User: The target is a putative DnaK suppressor protein from Pseudomonadota, possibly just one domain, and the binder is a nanobody.

Target sequence: MDVTVFRKLILAEIAELEGLSKSSKSGRDPVTLDQQSVGRLSRMDAMQQQSMDLAREERRQQRLIILAAALQRIEADDYGYCLGCDEPIKPARLQIDPAVTTCVSCAV

Starting nanobody: QVQLVESGGGLVQAGGSLRLSCAASGFTSRIIYMAWYRQAPGKEREWVAAIIVFPGSTKYADSVKGRFTISRDNAKNTVYLQMNSLKPEDTAVYYCYVVGSNQYWGQGTQVTVSA

Predicted starting complex, target first:
């Protein structure tokens, strides 16, 4: 299998996700509010926004781990086989998600 | 400004050891994957060893498994390759490869193993 296309897709998604993680870092900082400058409801809204930003970052981190594992499978010449049945995964499926580890039949 | 600084190459007799270093600096995003590749004269570049930074898994090519150890310094974004029981077949230019928000290659360091 020529993995050149899938390697490019994986690296592009890593770059995109890490860029989003960097640009959203301030939303994950601990809430620090001066008691004189804000009311209790404004403080609660800031803490709720932080919680949502932390959850988004957790999902990005999980995807980055999966993408790094896919990159390693490419480098080890171990890419494109279904973990369920050991048959080649169709290129069209890998074009949609280059990190998938199962064919359509085994994903059901 | 991203910089990869490789060191530790040289000439060594068969059965000897070398330790390669690659210091990565100037990164403004997390490093996701770090690896060593090598290219012997007249051959294509081949993967040697890697660290998947999260969760920190190490992987090795079959030809070096048990002889080479890849590691990193968590505080410094530095990757190492400890090469033991070196063979003349290990003679190559060794390249550091780092992936984060971009991918980067080092300039390479020569390792020569004499019989």
């Amino acid at each position: 299998m020529d993995v050149t296309v899938f390697r490019k897709l994986i690296l592009a998604e890593i770059a995109e996700l890490e860029g989003l993680s960097k640009s959203s870092k301030s939303g994950r900082d601990p809430v620090t509010l001066d008691q004189q400058s804000v009311g209790r409801l404004s403080r609660m809204d800031a803490m709720q926004q932080q919680s949502m930003d932390l959850a988004r970052e957790e999902r990005r981190q999980q995807r980055l781990i999966i993408l790094a594992a896919a990159l390693q499978r490419i480098e080890a010449d171990d890419y494109g086989y279904c973990l369920g049945c050991d048959e080649p995964i169709k290129p069209a499926r890998l074009q949609i998600d280059p990190a998938v580890t199962t064919c359509v039949s085994c994903a059901v | 400004q991203v910089q990869l600084v490789e060191s530790g190459g040289g000439l060594v007799q068969a059965g000897g050891s070398l330790r390669l270093s690659c210091a990565a600096s100037g990164f403004t995003s997390r490093i996701i994957y770090m690896a060593w590749y090598r290219q012997a004269p007249g051959k294509e570049r081949e993967w040697v060893a890697a660290i998947i930074v999260f969760p920190g898994s190490t992987k090795y090519a079959d030809s070096v498994k048990g002889r080479f150890t890849i590691s990193r310094d968590n505080a410094k974004n530095t990757v190492y390759l400890q090469m033991n029981s070196l063979k003349p077949e290990d003679t190559a230019v060794y390249y550091c490869y780092v992936v984060g928000s971009n991918q980067y290659w080092g300039q390479g360091t020569q390792v020569t193993v004499s019989a």

Where is the site?

Model: It lies on the target's helices, where hydrophobic residues such as Leu11, Ile14, Leu64, Ile65 and Leu71 sit among polar ones such as Glu18, Glu57, Gln72 and Glu75. Numbering runs sequentially along each chain, without an antibody scheme. All structures and binding outcomes here come from computation rather than measurement.

User: What does Arg30Ile + Gly56Asp + Thr58Ala do to the nanobody?

Model: Predicted affinity decreases, and no reliable pose emerges. Arg30 in CDR1 forms salt bridges with target Glu18 and Glu57 and hydrogen bonds with Ser21 and Gln61, which an isoleucine side chain cannot do. That is the likeliest cause, since the two CDR2 positions have no steady contacts.

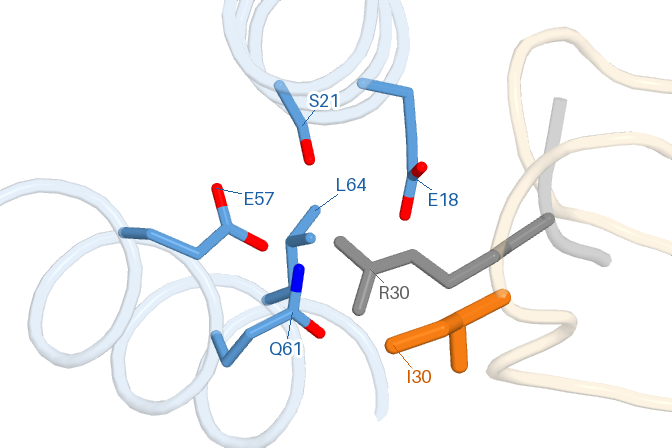
Position 30 near target Glu18, Ser21, Glu57 and Gln61, with the old arginine gray, the new isoleucine orange and the target blue. The close-ups each come from a single predicted structure, whose polar contacts are dashed; only those that persist from model to model count as bonds in the text.

User: And Pro55Gln + Gln103Glu?

Model: This variant outperforms the start in silico and becomes the current lead. Gln55 in CDR2 packs against target Ile65, where proline had no steady contact. In CDR3, Glu103 trades a graze of target Leu11 for a salt bridge with Arg7. Nearby, binder Ile52 and Phe54 gain packing on target Ala69 and Leu64, respectively. Either mutation could be responsible.

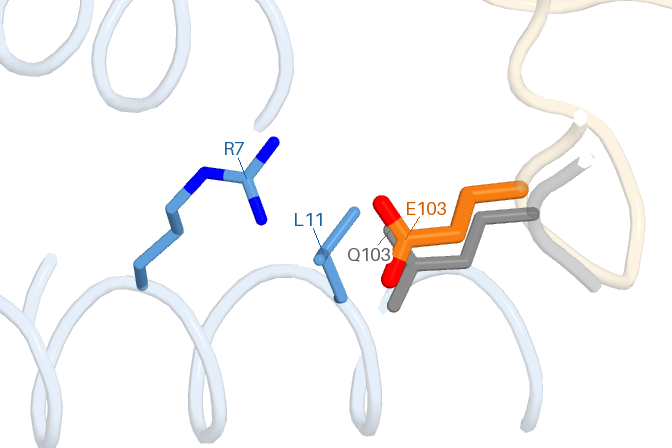
Gln103Glu with target Arg7 and Leu11.

User: How about Phe54Met + Val99Asn?

Model: Predicted binding is much weaker, with no dependable placement. Phe54 covers target Leu64 and Ile65, while Val99 in CDR3 covers target Leu11 and Ile14. A polar asparagine probably suits that greasy patch poorly, though methionine may contribute.

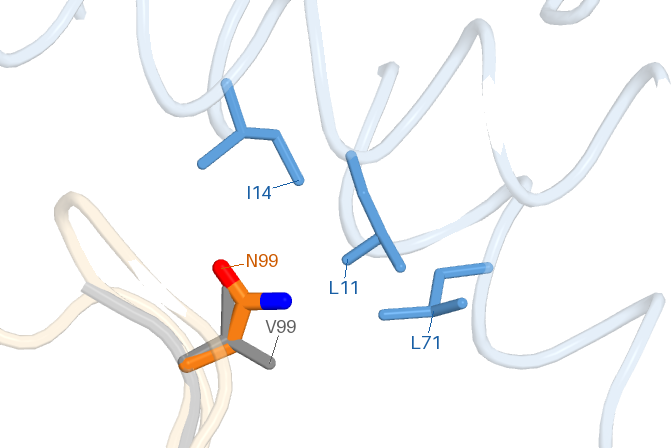
Val99Asn, overlaid on the earlier pose, with target Leu11, Ile14 and Leu71.

User: What happens with Ser29Arg + Tyr97Asp?

Model: Predicted affinity is about unchanged, so the lead stays, but the nanobody docks differently. Ser29 in CDR1 only brushed target Glu18, whereas Arg29 pairs with target Asp78 and Asp86 and packs on Tyr81 and Leu83. In CDR3, Asp97 loses tyrosine's hydrogen bond to target Arg7. With the pose altered, this says little about the original site.

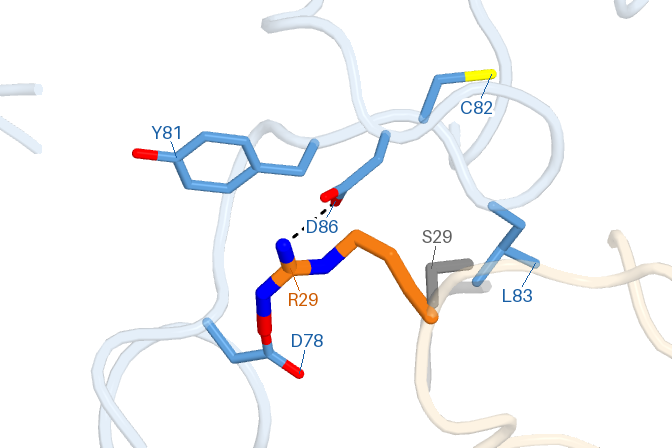
Ser29Arg near target Asp78, Tyr81, Leu83 and Asp86, with the old binder overlaid on the new pose.

User: And Tyr33Asn alone?

Model: It underperforms badly in silico and yields no trustworthy pose. Tyr33 in CDR1 lies against target Leu71 and Gln72, and asparagine is probably too small and polar to replace that ring.

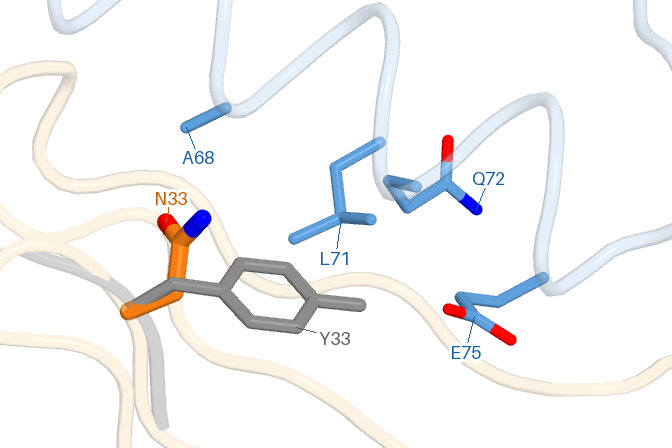
Tyr33Asn, overlaid on the earlier pose, with target Leu71 and Gln72.

User: What about Gln55Pro + Gly100Ser?

Model: Predicted binding holds about level, and the lead stands. Restoring proline removes the contact with target Ile65, and binder Phe54 slips off target Leu64. Ser100 in CDR3 skims the target much as glycine does. Gln55's packing therefore seems dispensable, unless serine compensates.

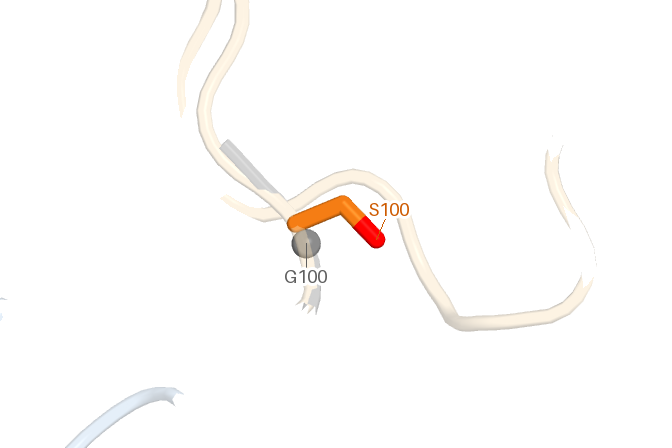
Gly100Ser, with no target residue close enough to draw.

User: How does Arg30Asn + Gln55Ile + Ser101Val fare?

Model: Predicted affinity decreases. Asn30 only grazes target Glu18, giving up arginine's salt bridges and its hydrogen bond to Ser21. Ile55 still packs on target Ile65, and Val101 in CDR3 firms up a light contact with target Glu18, but binder Glu103 loses target Arg7. The missing charge pairs plausibly outweigh the added packing.

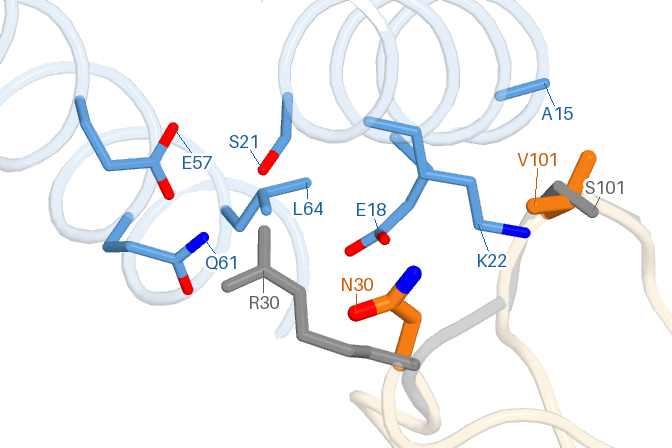
Arg30Asn and Ser101Val with target Ala15, Glu18, Ser21 and Glu57.

User: And Tyr33Leu?

Model: Predicted binding is far weaker, and the model cannot settle on a pose. Leucine is hydrophobic but lacks tyrosine's flat ring and hydroxyl, so greasiness alone seems insufficient against target Leu71 and Gln72.

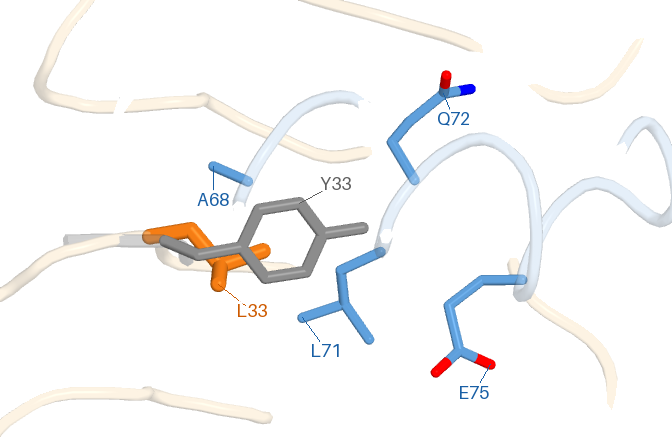
Tyr33Leu, overlaid on the earlier pose, with target Leu71 and Gln72.

User: What comes of Arg30Asp + Lys59Arg + Gly100Leu?

Model: Predicted affinity decreases sharply, leaving the pose uncertain. Asp30 would face target Glu18 and Glu57 with a like charge, so repulsion is plausible. However, the variant also alters CDR2's Lys59, which packs on target Gln72, and adds bulk where Gly100 skims target Ile14.

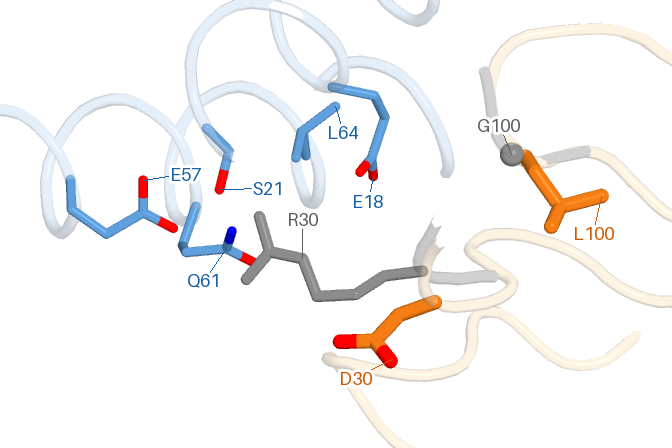
Arg30Asp and Gly100Leu, with target Glu18, Ser21, Glu57 and Gln61.

User: What does Phe54Leu do by itself?

Model: Predicted binding is stronger, making this the current lead. Leucine keeps the packing on target Leu64 and Ile65 and adds Gln61. Its branched shape may fit this stretch of helix better than a flat ring.

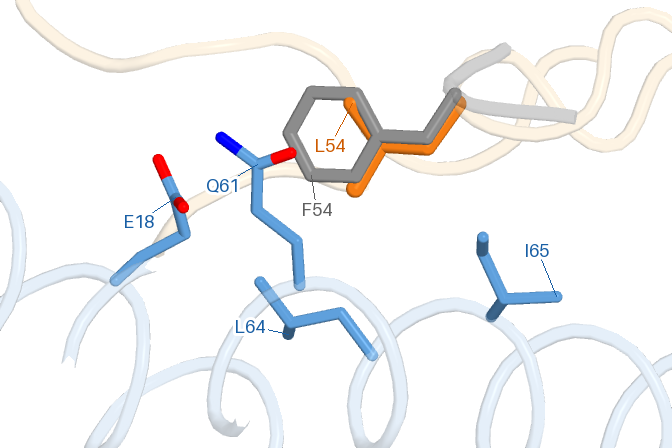
Phe54Leu with target Gln61, Leu64 and Ile65.

User: And Gly100Ser on that background?

Model: It ties with the lead in silico and is not kept. Glycine lightly touches target Ile14, Ala15 and Glu18, and serine brushes only Ile14. These glancing contacts appear to matter little.

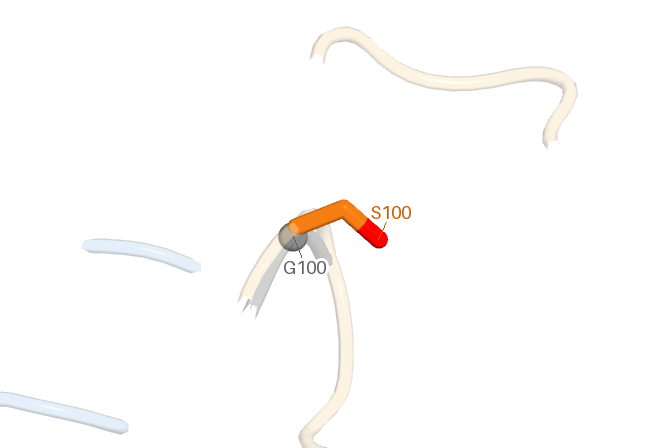
Gly100Ser, with no target residue near enough to show.

User: How about Tyr33Asp + Tyr97His?

Model: The pair underperforms by a wide margin in silico, without a credible pose. It removes the ring against target Leu71 and Gln72, along with the tyrosine that hydrogen-bonds to target Arg7. Given the earlier single mutations, position 33 alone could explain this.

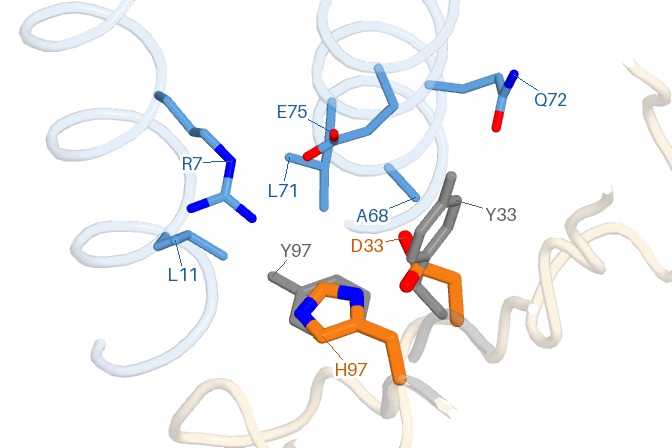
Tyr33Asp and Tyr97His, overlaid on the earlier pose, with target Arg7, Leu71 and Gln72.

User: What about Ile52Thr?

Model: Predicted affinity decreases steeply. Ile52 in CDR2 rests on target Ala68 and Ala69, while threonine touches Ala68 and Gln72. Binder Ser57 and Lys59 gain polar contacts, but binder Ile32, Trp47 and Leu54 each lose some packing. The small target alanines probably need a larger, nonpolar partner to keep the surfaces snug.

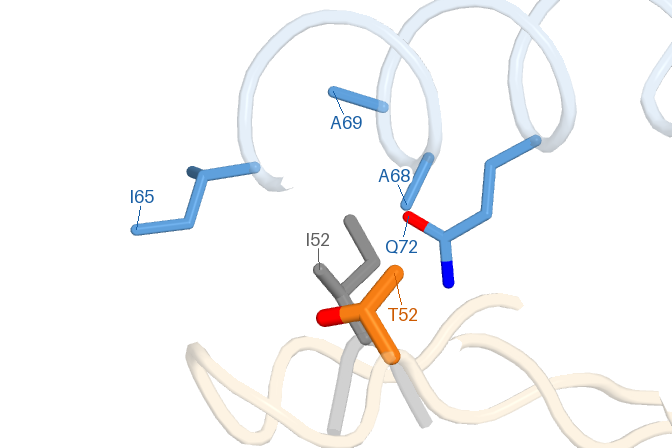
Ile52Thr with target Ile65, Ala68, Ala69 and Gln72.

User: And Ile31Pro + Tyr97Arg + Asn102Ser?

Model: Predicted affinity increases, and all three carry forward into the current lead. Arg97 exchanges tyrosine's hydrogen bond to target Arg7 for a salt bridge with target Glu75. That may be the gain, although binder Glu103 loses its own bridge to Arg7 and Arg30 loses a backbone hydrogen bond to target Glu18. Positions 31 in CDR1 and 102 in CDR3 have no steady contacts before or after, but could affect loop shape.

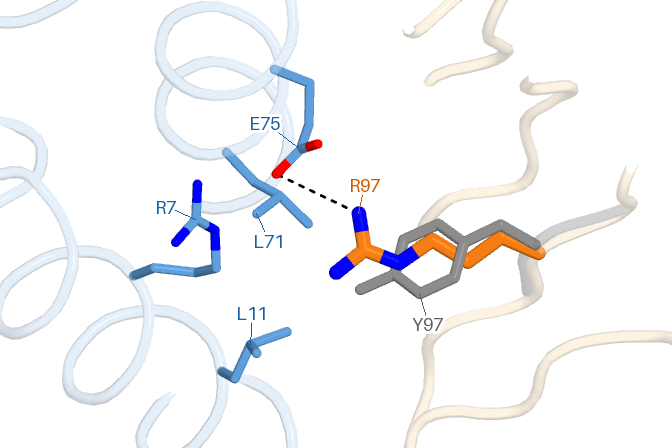
Tyr97Arg with target Arg7, Leu11, Leu71 and Glu75.

User: How does Arg30Leu + Ile32Tyr compare?

Model: Its predicted binding is much weaker, and no convincing complex forms. Leucine cannot make salt bridges with target Glu18 and Glu57. Tyrosine may also crowd the space where CDR1's Ile32 nestles against target Ile14, Glu18 and Leu64.

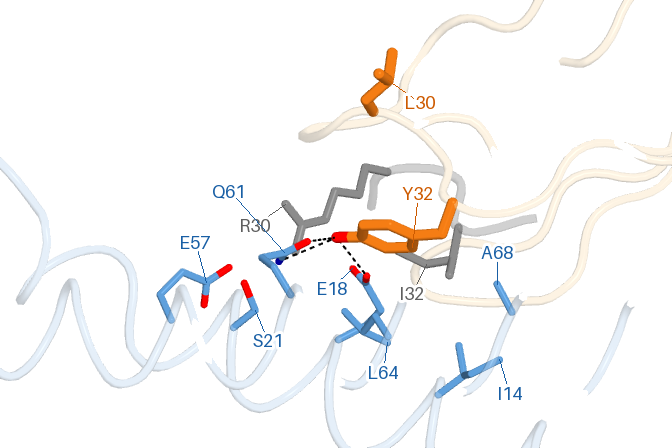
Arg30Leu and Ile32Tyr with target Ile14, Glu18, Glu57 and Leu64.

User: What does Tyr33Leu do in this lead?

Model: It again underperforms heavily in silico, with the pose unresolved. Here Tyr33 hydrogen-bonds to target Gln72 as well as packing on Leu71 and Gln72. The mutations adopted since the earlier attempt do not appear to ease that dependence.

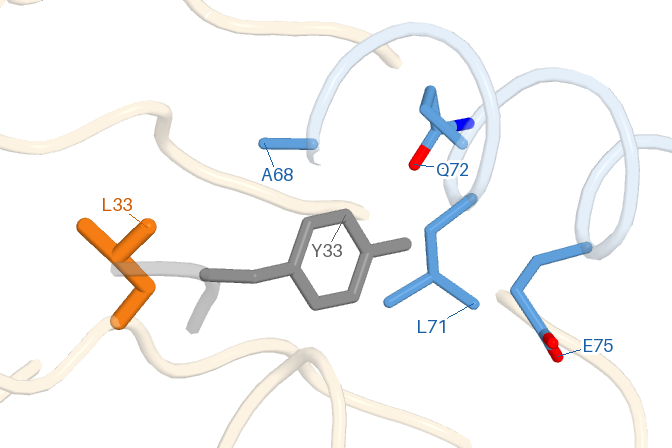
Tyr33Leu, overlaid on the preceding pose, with target Ala68, Leu71, Gln72 and Glu75.

User: And Leu54Ala + Gly100Ala?

Model: There is a large decrease in predicted affinity. Ala54 retains target Ile65 but no longer reaches Gln61 or Leu64, while Ala100 still only skims the surface. Binder Arg30 also loses target Glu18, and Val99 loses target Leu11. Since serine is tolerated at 100, the shortened side chain at 54 is the likelier cause.

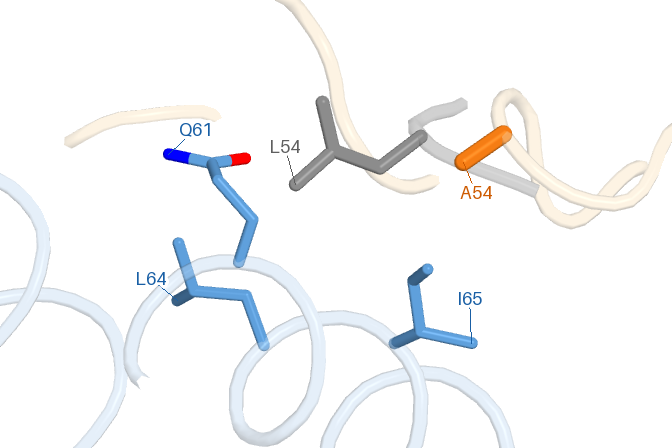
Leu54Ala with target Gln61, Leu64 and Ile65.

User: Which design is best overall?

Model: The one carrying Ile31Pro + Phe54Leu + Pro55Gln + Tyr97Arg + Asn102Ser + Gln103Glu. Its predicted binding is far stronger than the start's, with moderate confidence in the modelled interface.

Final nanobody: QVQLVESGGGLVQAGGSLRLSCAASGFTSRPIYMAWYRQAPGKEREWVAAIIVLQGSTKYADSVKGRFTISRDNAKNTVYLQMNSLKPEDTAVYYCRVVGSSEYWGQGTQVTVSA

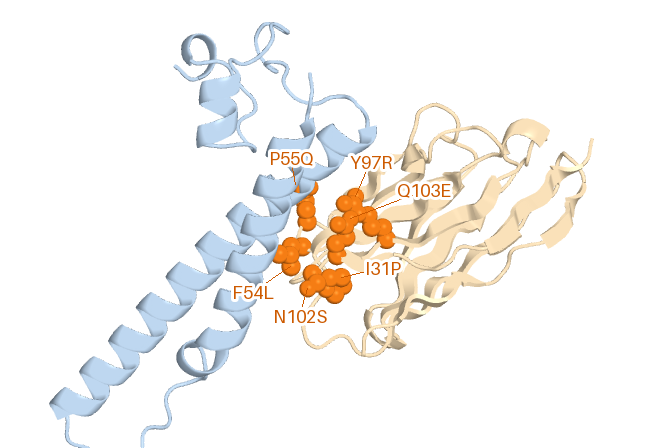
The final complex, with the target pale blue, the binder pale orange and side chains that differ from the start as orange spheres.

User: What does this target want from a binder?

Model: The predictions favor close hydrophobic packing flanked by positive charges. The clearest preferences are Tyr33 against target Leu71 and Gln72, Ile52 over target Ala68 and Ala69, and Leu54 along target Gln61, Leu64 and Ile65. Arg30 facing target Glu18 and Glu57, Arg97 facing target Glu75, and nonpolar Ile32 and Val99 around target Ile14 also look favorable, though these positions change only alongside others. Framework Tyr37 and Trp47 contact target Glu75 but go untested.

The predictions argue against replacing the ring at 33 or putting a smaller, polar residue at 52. More tentatively, they disfavor removing the positive charge at 30, shrinking 54 to alanine, enlarging 32 or making 99 polar.